Reshaping a minibinder's sheet against a bacterial GNAT acetyltransferase

The starting design was a 79-residue minibinder that laid a four-stranded sheet across a largely helical patch of its target, a bacterial acetyltransferase of the GNAT family. All structures and binding outcomes here are computed estimates, and none has been tested in an experiment.

Target sequence: MTDFIIRTPRPEEAATMAEIEALGFTPAEAASLAQITARLAVFPEQFFVSEQDNRVVGFINGCSADTPHLPDKFYADARHHQPNGAYAFVFGLAVHPDYQRRGMAAALLNHYIAAMRERGKRGVVLTCKAHLLDYYRGFGFVHGGVADSEHGGAEWHEMTLLFSGR

Starting binder sequence: MITYEVPLIIHVKDNDVLAVAVGKKPGESKVEIYEIHLKKDGKTPEEIIEEAKEKAKELLAKGQEAEFIFNVYFFDLNQ

This is the structural model for those sequences.
Amino acid sequence: MTDFIIRTPRPEEAATMAEIEALGFTPAEAASLAQITARLAVFPEQFFVSEQDNRVVGFINGCSADTPHLPDKFYADARHHQPNGAYAFVFGLAVHPDYQRRGMAAALLNHYIAAMRERGKRGVVLTCKAHLLDYYRGFGFVHGGVADSEHGGAEWHEMTLLFSGR
Amino acid sequence: MITYEVPLIIHVKDNDVLAVAVGKKPGESKVEIYEIHLKKDGKTPEEIIEEAKEKAKELLAKGQEAEFIFNVYFFDLNQ
């Protein structure tokens, strides 16, 4: 279960990421191929993929910005990315169903957190559905309440991991 | 004269073409992003690329005189 690799993606892998996204989220929640393509073109350094069996089977992505809260517009428009922004956001963390429950999602998230800490971010912000609150608490995230978000028509809960020295 | 550096990423699936054009002027951190939808309709890859480039130029220049350096990525998803 530790024979997968985490790395930055190649441009040709946007379509595979979009397919994995569509398997893990409702159509209203899932980022489109166009959105993933645009994000990868604008902030490729904030994507990580997991590779197993010579193929991408999971990924995590998000942008940076100075706000400590994740607004809906960030999902839709890669232009909101601020490379020097104080906070890093997670837009999506998805693992192909056949590769789940192998620690891959945790490895992707820990890699992202470590990369953002190394880049000097103040913290990581994400939203999740209520049943995942305890999962993210296990990584040190703190629940900030119900997000002001209607992304995909769902109720989202904002969670923040602040780094030391914040 | 303005020169745009443009990643132009093209995906072809069935008869649909999706192109994403990301235009950046040298020395600026802001980008412009356009989603371009075309039909394959028996066109060669070269014809699809040229049509996508022409559409991207229209959207980015908005009638102004400009030069473009395209970095084209062409992916056929019908495999």

The binder's first two strands, through I9, H11, L18 and V20, covered the target helix carrying L33, A34, T37 and A38, with H11 hydrogen bonding to T37. On the binder's third strand, E35 touched target A34 and I33 reached target A78 and R79. Binder Y73 and F75, on the fourth strand, and L77, in the loop beyond, rested on the target's P11, E12 and A15.

The predicted effect of H11->F, on the first strand, was detrimental. The histidine had leaned on target L33 and hydrogen bonded to T37. Phenylalanine touched both, and A15 as well, but its ring has no polar atom to offer the threonine hydroxyl. The added nonpolar contact apparently did not make up for the missing bond.

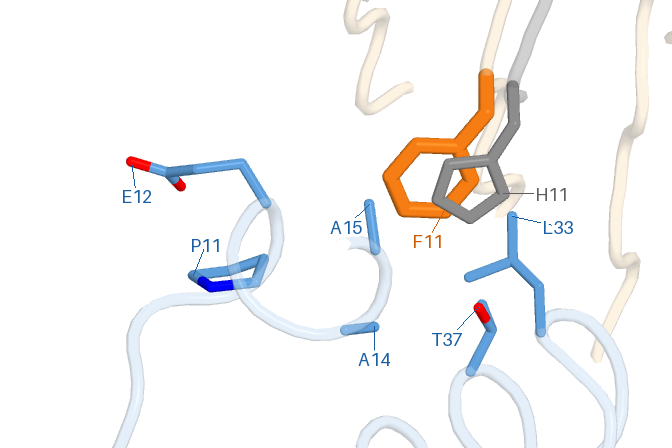
H11->F near target A15, L33 and T37, with the old side chain in gray, the new one in orange and target residues in blue. In every panel, a dashed line is a polar contact in that particular model; the description keeps to bonds found in a majority of the models.

The variant combining I9->T, V20->W, I33->W and F75->V lost a great deal of predicted strength against the best design so far. The original side chains had met target T37, the A34 to A38 stretch, A78 and R79, and P11 and E12, respectively. The variant could not be placed reliably, so its contacts are unknown. Tryptophans may have been too bulky against these helices, but no single mutation can be blamed.

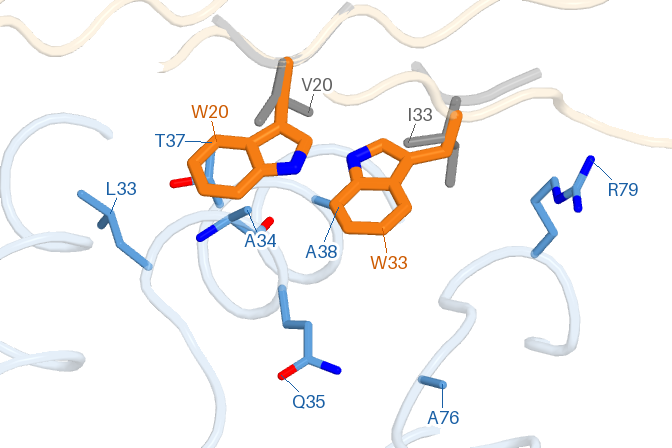
I33->W and V20->W, laid onto the earlier design's pose, near target A34, T37, A38 and R79.

With F75->R, on the fourth strand, the best design so far remained by far the better predicted binder. Arginine kept the phenylalanine's contact with target E12 and hydrogen bonded to the E12 backbone and to T16, but it let go of P11. Elsewhere, binder I9 gained target P11 and A41, and binder V22 gained A41, while H11 lost its bond to T37 and V20 lost A34. The sheet seems to have shifted, gaining polar contacts at the expense of its central fit.

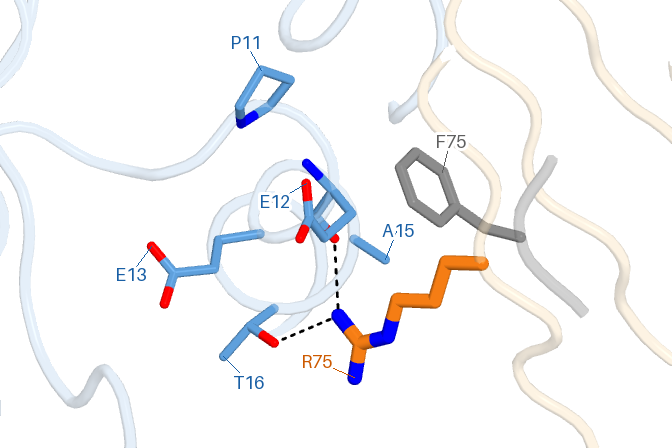
F75->R beside target P11, E12, A15 and T16.

Y73->L, on the same strand, seemed inconsequential for predicted binding. Leucine rested against target P11 just as tyrosine had, suggesting that a nonpolar surface was enough to cover the proline here. The mutation was not kept.

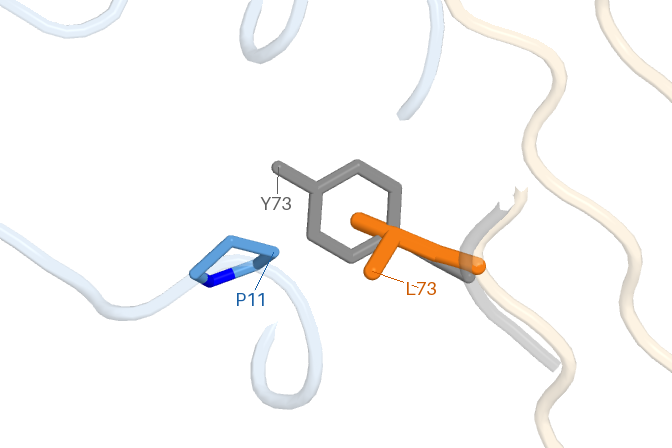
Y73->L beside target P11.

Introducing I9->Q, on the first strand, sharply lowered predicted binding. Isoleucine had sat against target T37, and with glutamine no dependable binding position emerged. A branched, nonpolar side chain suits both a strand and the methyl group of threonine, and a flexible amide may have been a poor substitute.

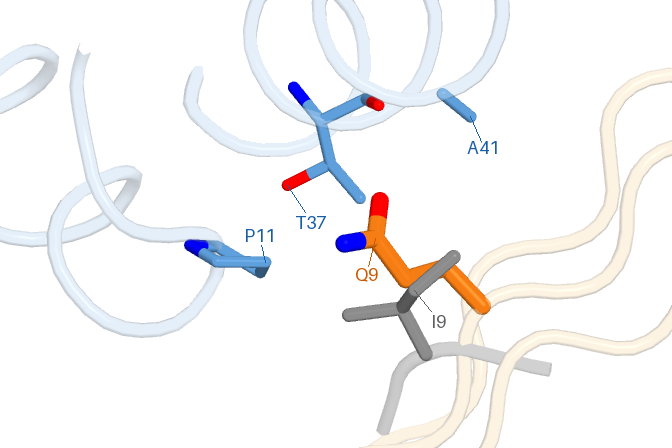
I9->Q near target P11, T37 and A41.

For L77->I, in the loop after the fourth strand, the verdict was a predicted loss. Both side chains touched target A15, so the contacts do not explain the difference.

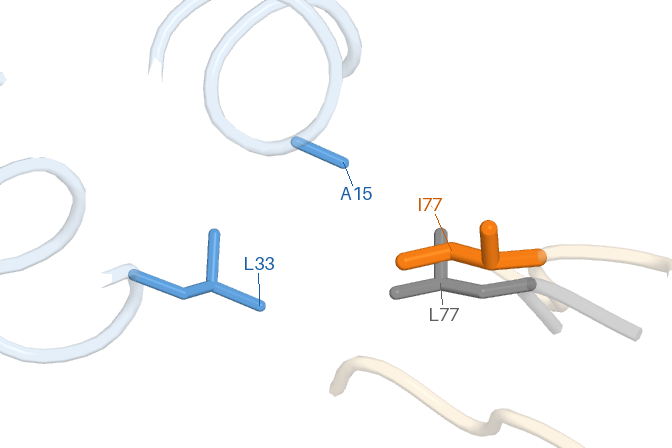
L77->I near target A15 and L33.

The combined effect of V31->A, I33->S, E35->N and F75->Y on predicted binding was severely detrimental. Binder V31, in a loop, had grazed target V42 and R79, while I33 had met A78 and R79, E35 had met A34, and F75 had met P11 and E12. The variant's placement was too uncertain to read. Shrinking V31 and I33 removed nonpolar surface near R79, which is one possible cause among several.

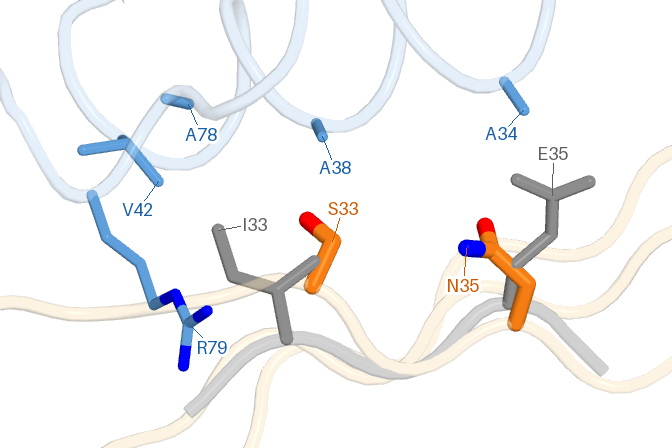
I33->S and E35->N, laid onto the earlier design's pose, near target A34, A38, A78 and R79.

The interaction made by the V20->H, E35->A, F75->T and L77->A variant was predicted to be far weaker than that of the best design so far, and it had no trustworthy position on the target. It put a polar ring where valine had fitted against target A34, T37 and A38, and shortened the side chains that had reached A34, P11, E12 and A15. Any of these changes could have contributed.

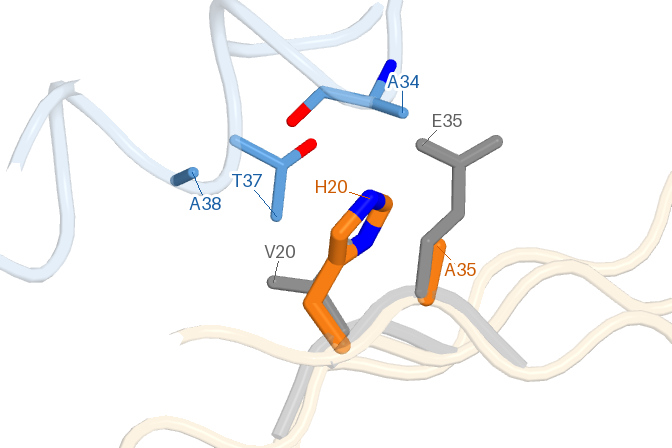
V20->H and E35->A, laid onto the earlier design's pose, near target A34, T37 and A38.

After V20->T, V22->I, F75->L and L77->I, the best design so far was still much the better predicted binder. These were chemically modest swaps, yet the complex could not be modeled with confidence. Threonine added a hydroxyl facing target A34, T37 and A38, isoleucine enlarged a second-strand residue that had only brushed A41 and V42, and leucine removed the ring over P11 and E12. Only L77->I, beside target A15, had been tried alone, with a smaller loss.

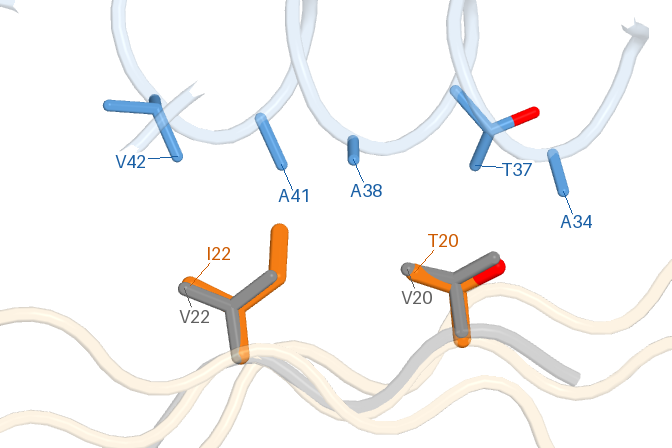
V22->I and V20->T, laid onto the earlier design's pose, near target A34, T37, A38, A41 and V42.

Together, I9->H, L18->M, F75->R and L77->I appeared highly unfavorable to predicted binding. Binder H9 kept target T37 and added P11, M18 kept L33 and A34, I77 kept A15, and V22 gained A41. Binder R75 left P11 and E12 to touch A15 and hydrogen bond to T16. Many contacts survived, but F75->R and L77->I had each been harmful alone and could plausibly account for the drop.

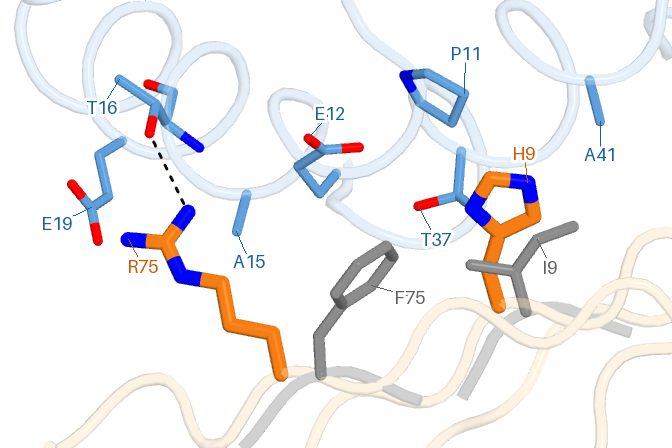
F75->R and I9->H near target P11, E12, A15, T16 and T37.

Introducing H11->M greatly lowered predicted binding. The histidine's contacts with target L33 and T37 could not be compared with new ones, because the variant found no convincing placement. Methionine, like phenylalanine, is a poor hydrogen bonding partner, and it also lacks a rigid ring, which may be why it fared worse still.

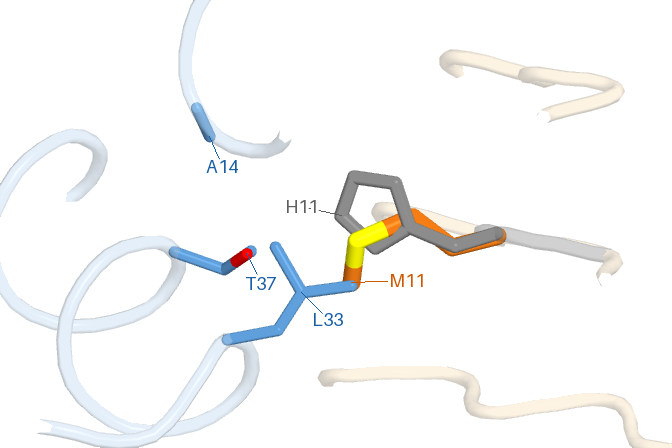
H11->M, laid onto the earlier design's pose, near target A14, L33 and T37.

For L18->M, V22->I, V31->H and E32->A, the verdict was a large predicted loss. Binder L18 had lain against target L33 and A34, while the other positions had only skimmed A41, V42 or R79. E32->A removed a negative charge near that arginine, but without a reliable structure of the complex the cause stayed open.

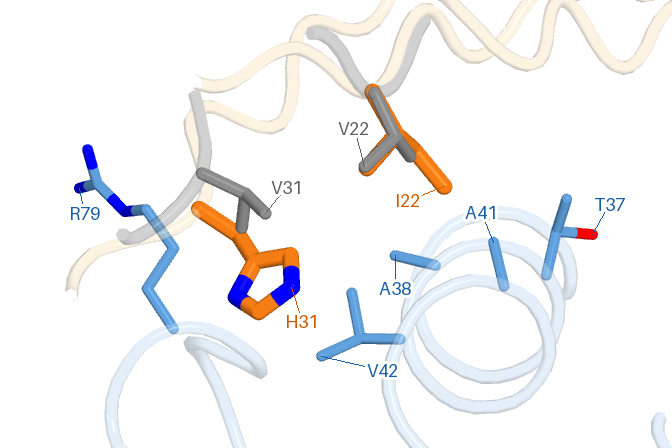
V31->H and V22->I, laid onto the earlier design's pose, near target A41, V42 and R79.

The predicted effect of E5->Y, early in the first strand, was detrimental. Neither glutamate nor tyrosine made lasting contact with the target, so the interface offers no explanation.

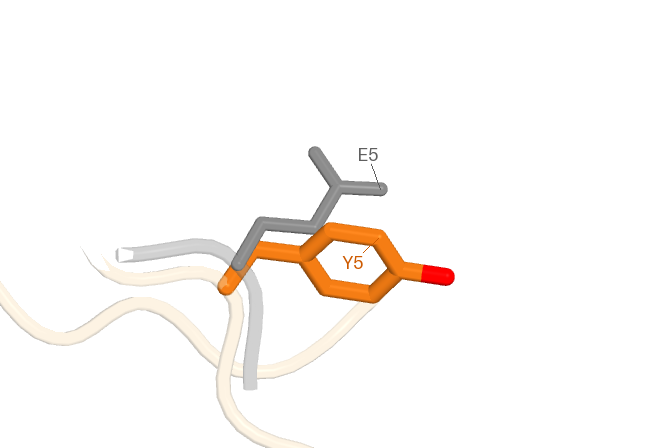
E5->Y, with no target residue close enough to be drawn.

The P7->Q variant, also altered on the first strand, gained predicted strength over the best design so far and took its place. Proline had made no consistent contact, whereas glutamine lay against target A41 and hydrogen bonded to its backbone. Binder V22 also settled against A41. An amide can reach backbone atoms left accessible beside a small alanine, which probably helped, and removing a proline may also have made the strand more regular.

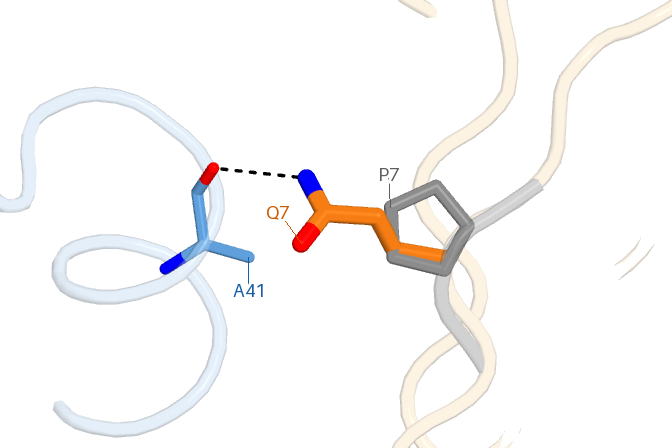
P7->Q beside target A41.

With I10->V, H11->Y, P26->K and E32->D added to the Q7 design, that design was outperformed as a predicted binder, and all these mutations were kept. Like histidine, tyrosine touched target L33 and hydrogen bonded to T37, and it also pressed against T37. It offered a ring and a polar group together, as phenylalanine and methionine had not. On the third strand, D32 formed a salt bridge with target R79, which the longer glutamate had only grazed. Binder V10 and the loop residue K26, like their predecessors, stayed off the target, and L77 lost its contact with A15. Y11 and D32 are plausible contributors, but neither was tested alone.

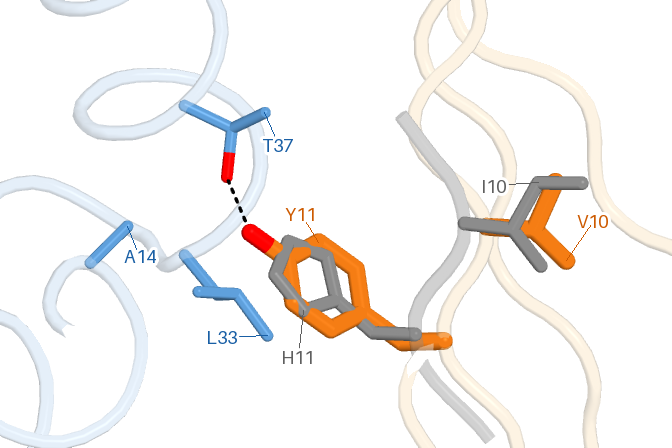
H11->Y and I10->V near target A14, L33 and T37.

That variant was the best design overall, carrying P7->Q, I10->V, H11->Y, P26->K and E32->D. It was predicted to bind far better than the starting design, with a confidently modeled interface.

Final binder sequence: MITYEVQLIVYVKDNDVLAVAVGKKKGESKVDIYEIHLKKDGKTPEEIIEEAKEKAKELLAKGQEAEFIFNVYFFDLNQ

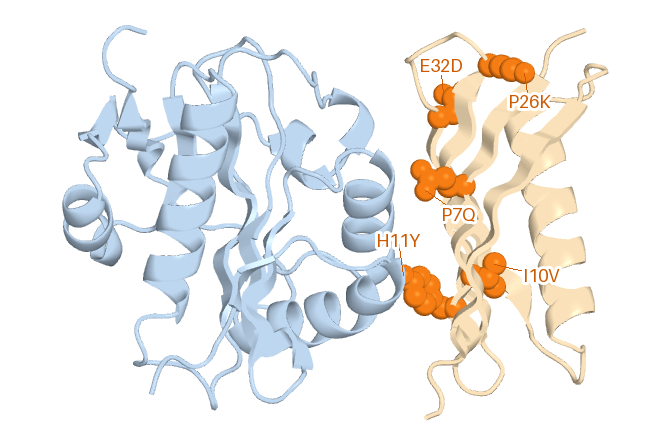
The final complex, with the target in pale blue, the binder in pale orange and side chains that differ from the start as orange spheres.

The predictions favor a binder that covers the target's L33 to A41 stretch with aliphatic side chains, here I9, L18, V20 and V22, with E35 alongside at target A34. Around that center they favor well-placed polar groups: a ring at binder position 11 that can hydrogen bond to target T37, and a glutamine at position 7 reaching the backbone of A41. Near target R79, the best design used nonpolar V31 and I33 with an acidic D32, though their separate contributions are unknown. Target P11 appears to want nonpolar cover, from tyrosine or leucine at binder position 73 and phenylalanine at 75.

The predictions argue against glutamine at binder position 9, arginine at 75, and side chains at 11 that give up the bond to target T37. They also disfavor tyrosine at 5 and isoleucine at 77, for reasons the contacts do not reveal. Every variant that replaced V20 or I33 fared much worse, although always with other mutations present, so keeping both is the cautious choice.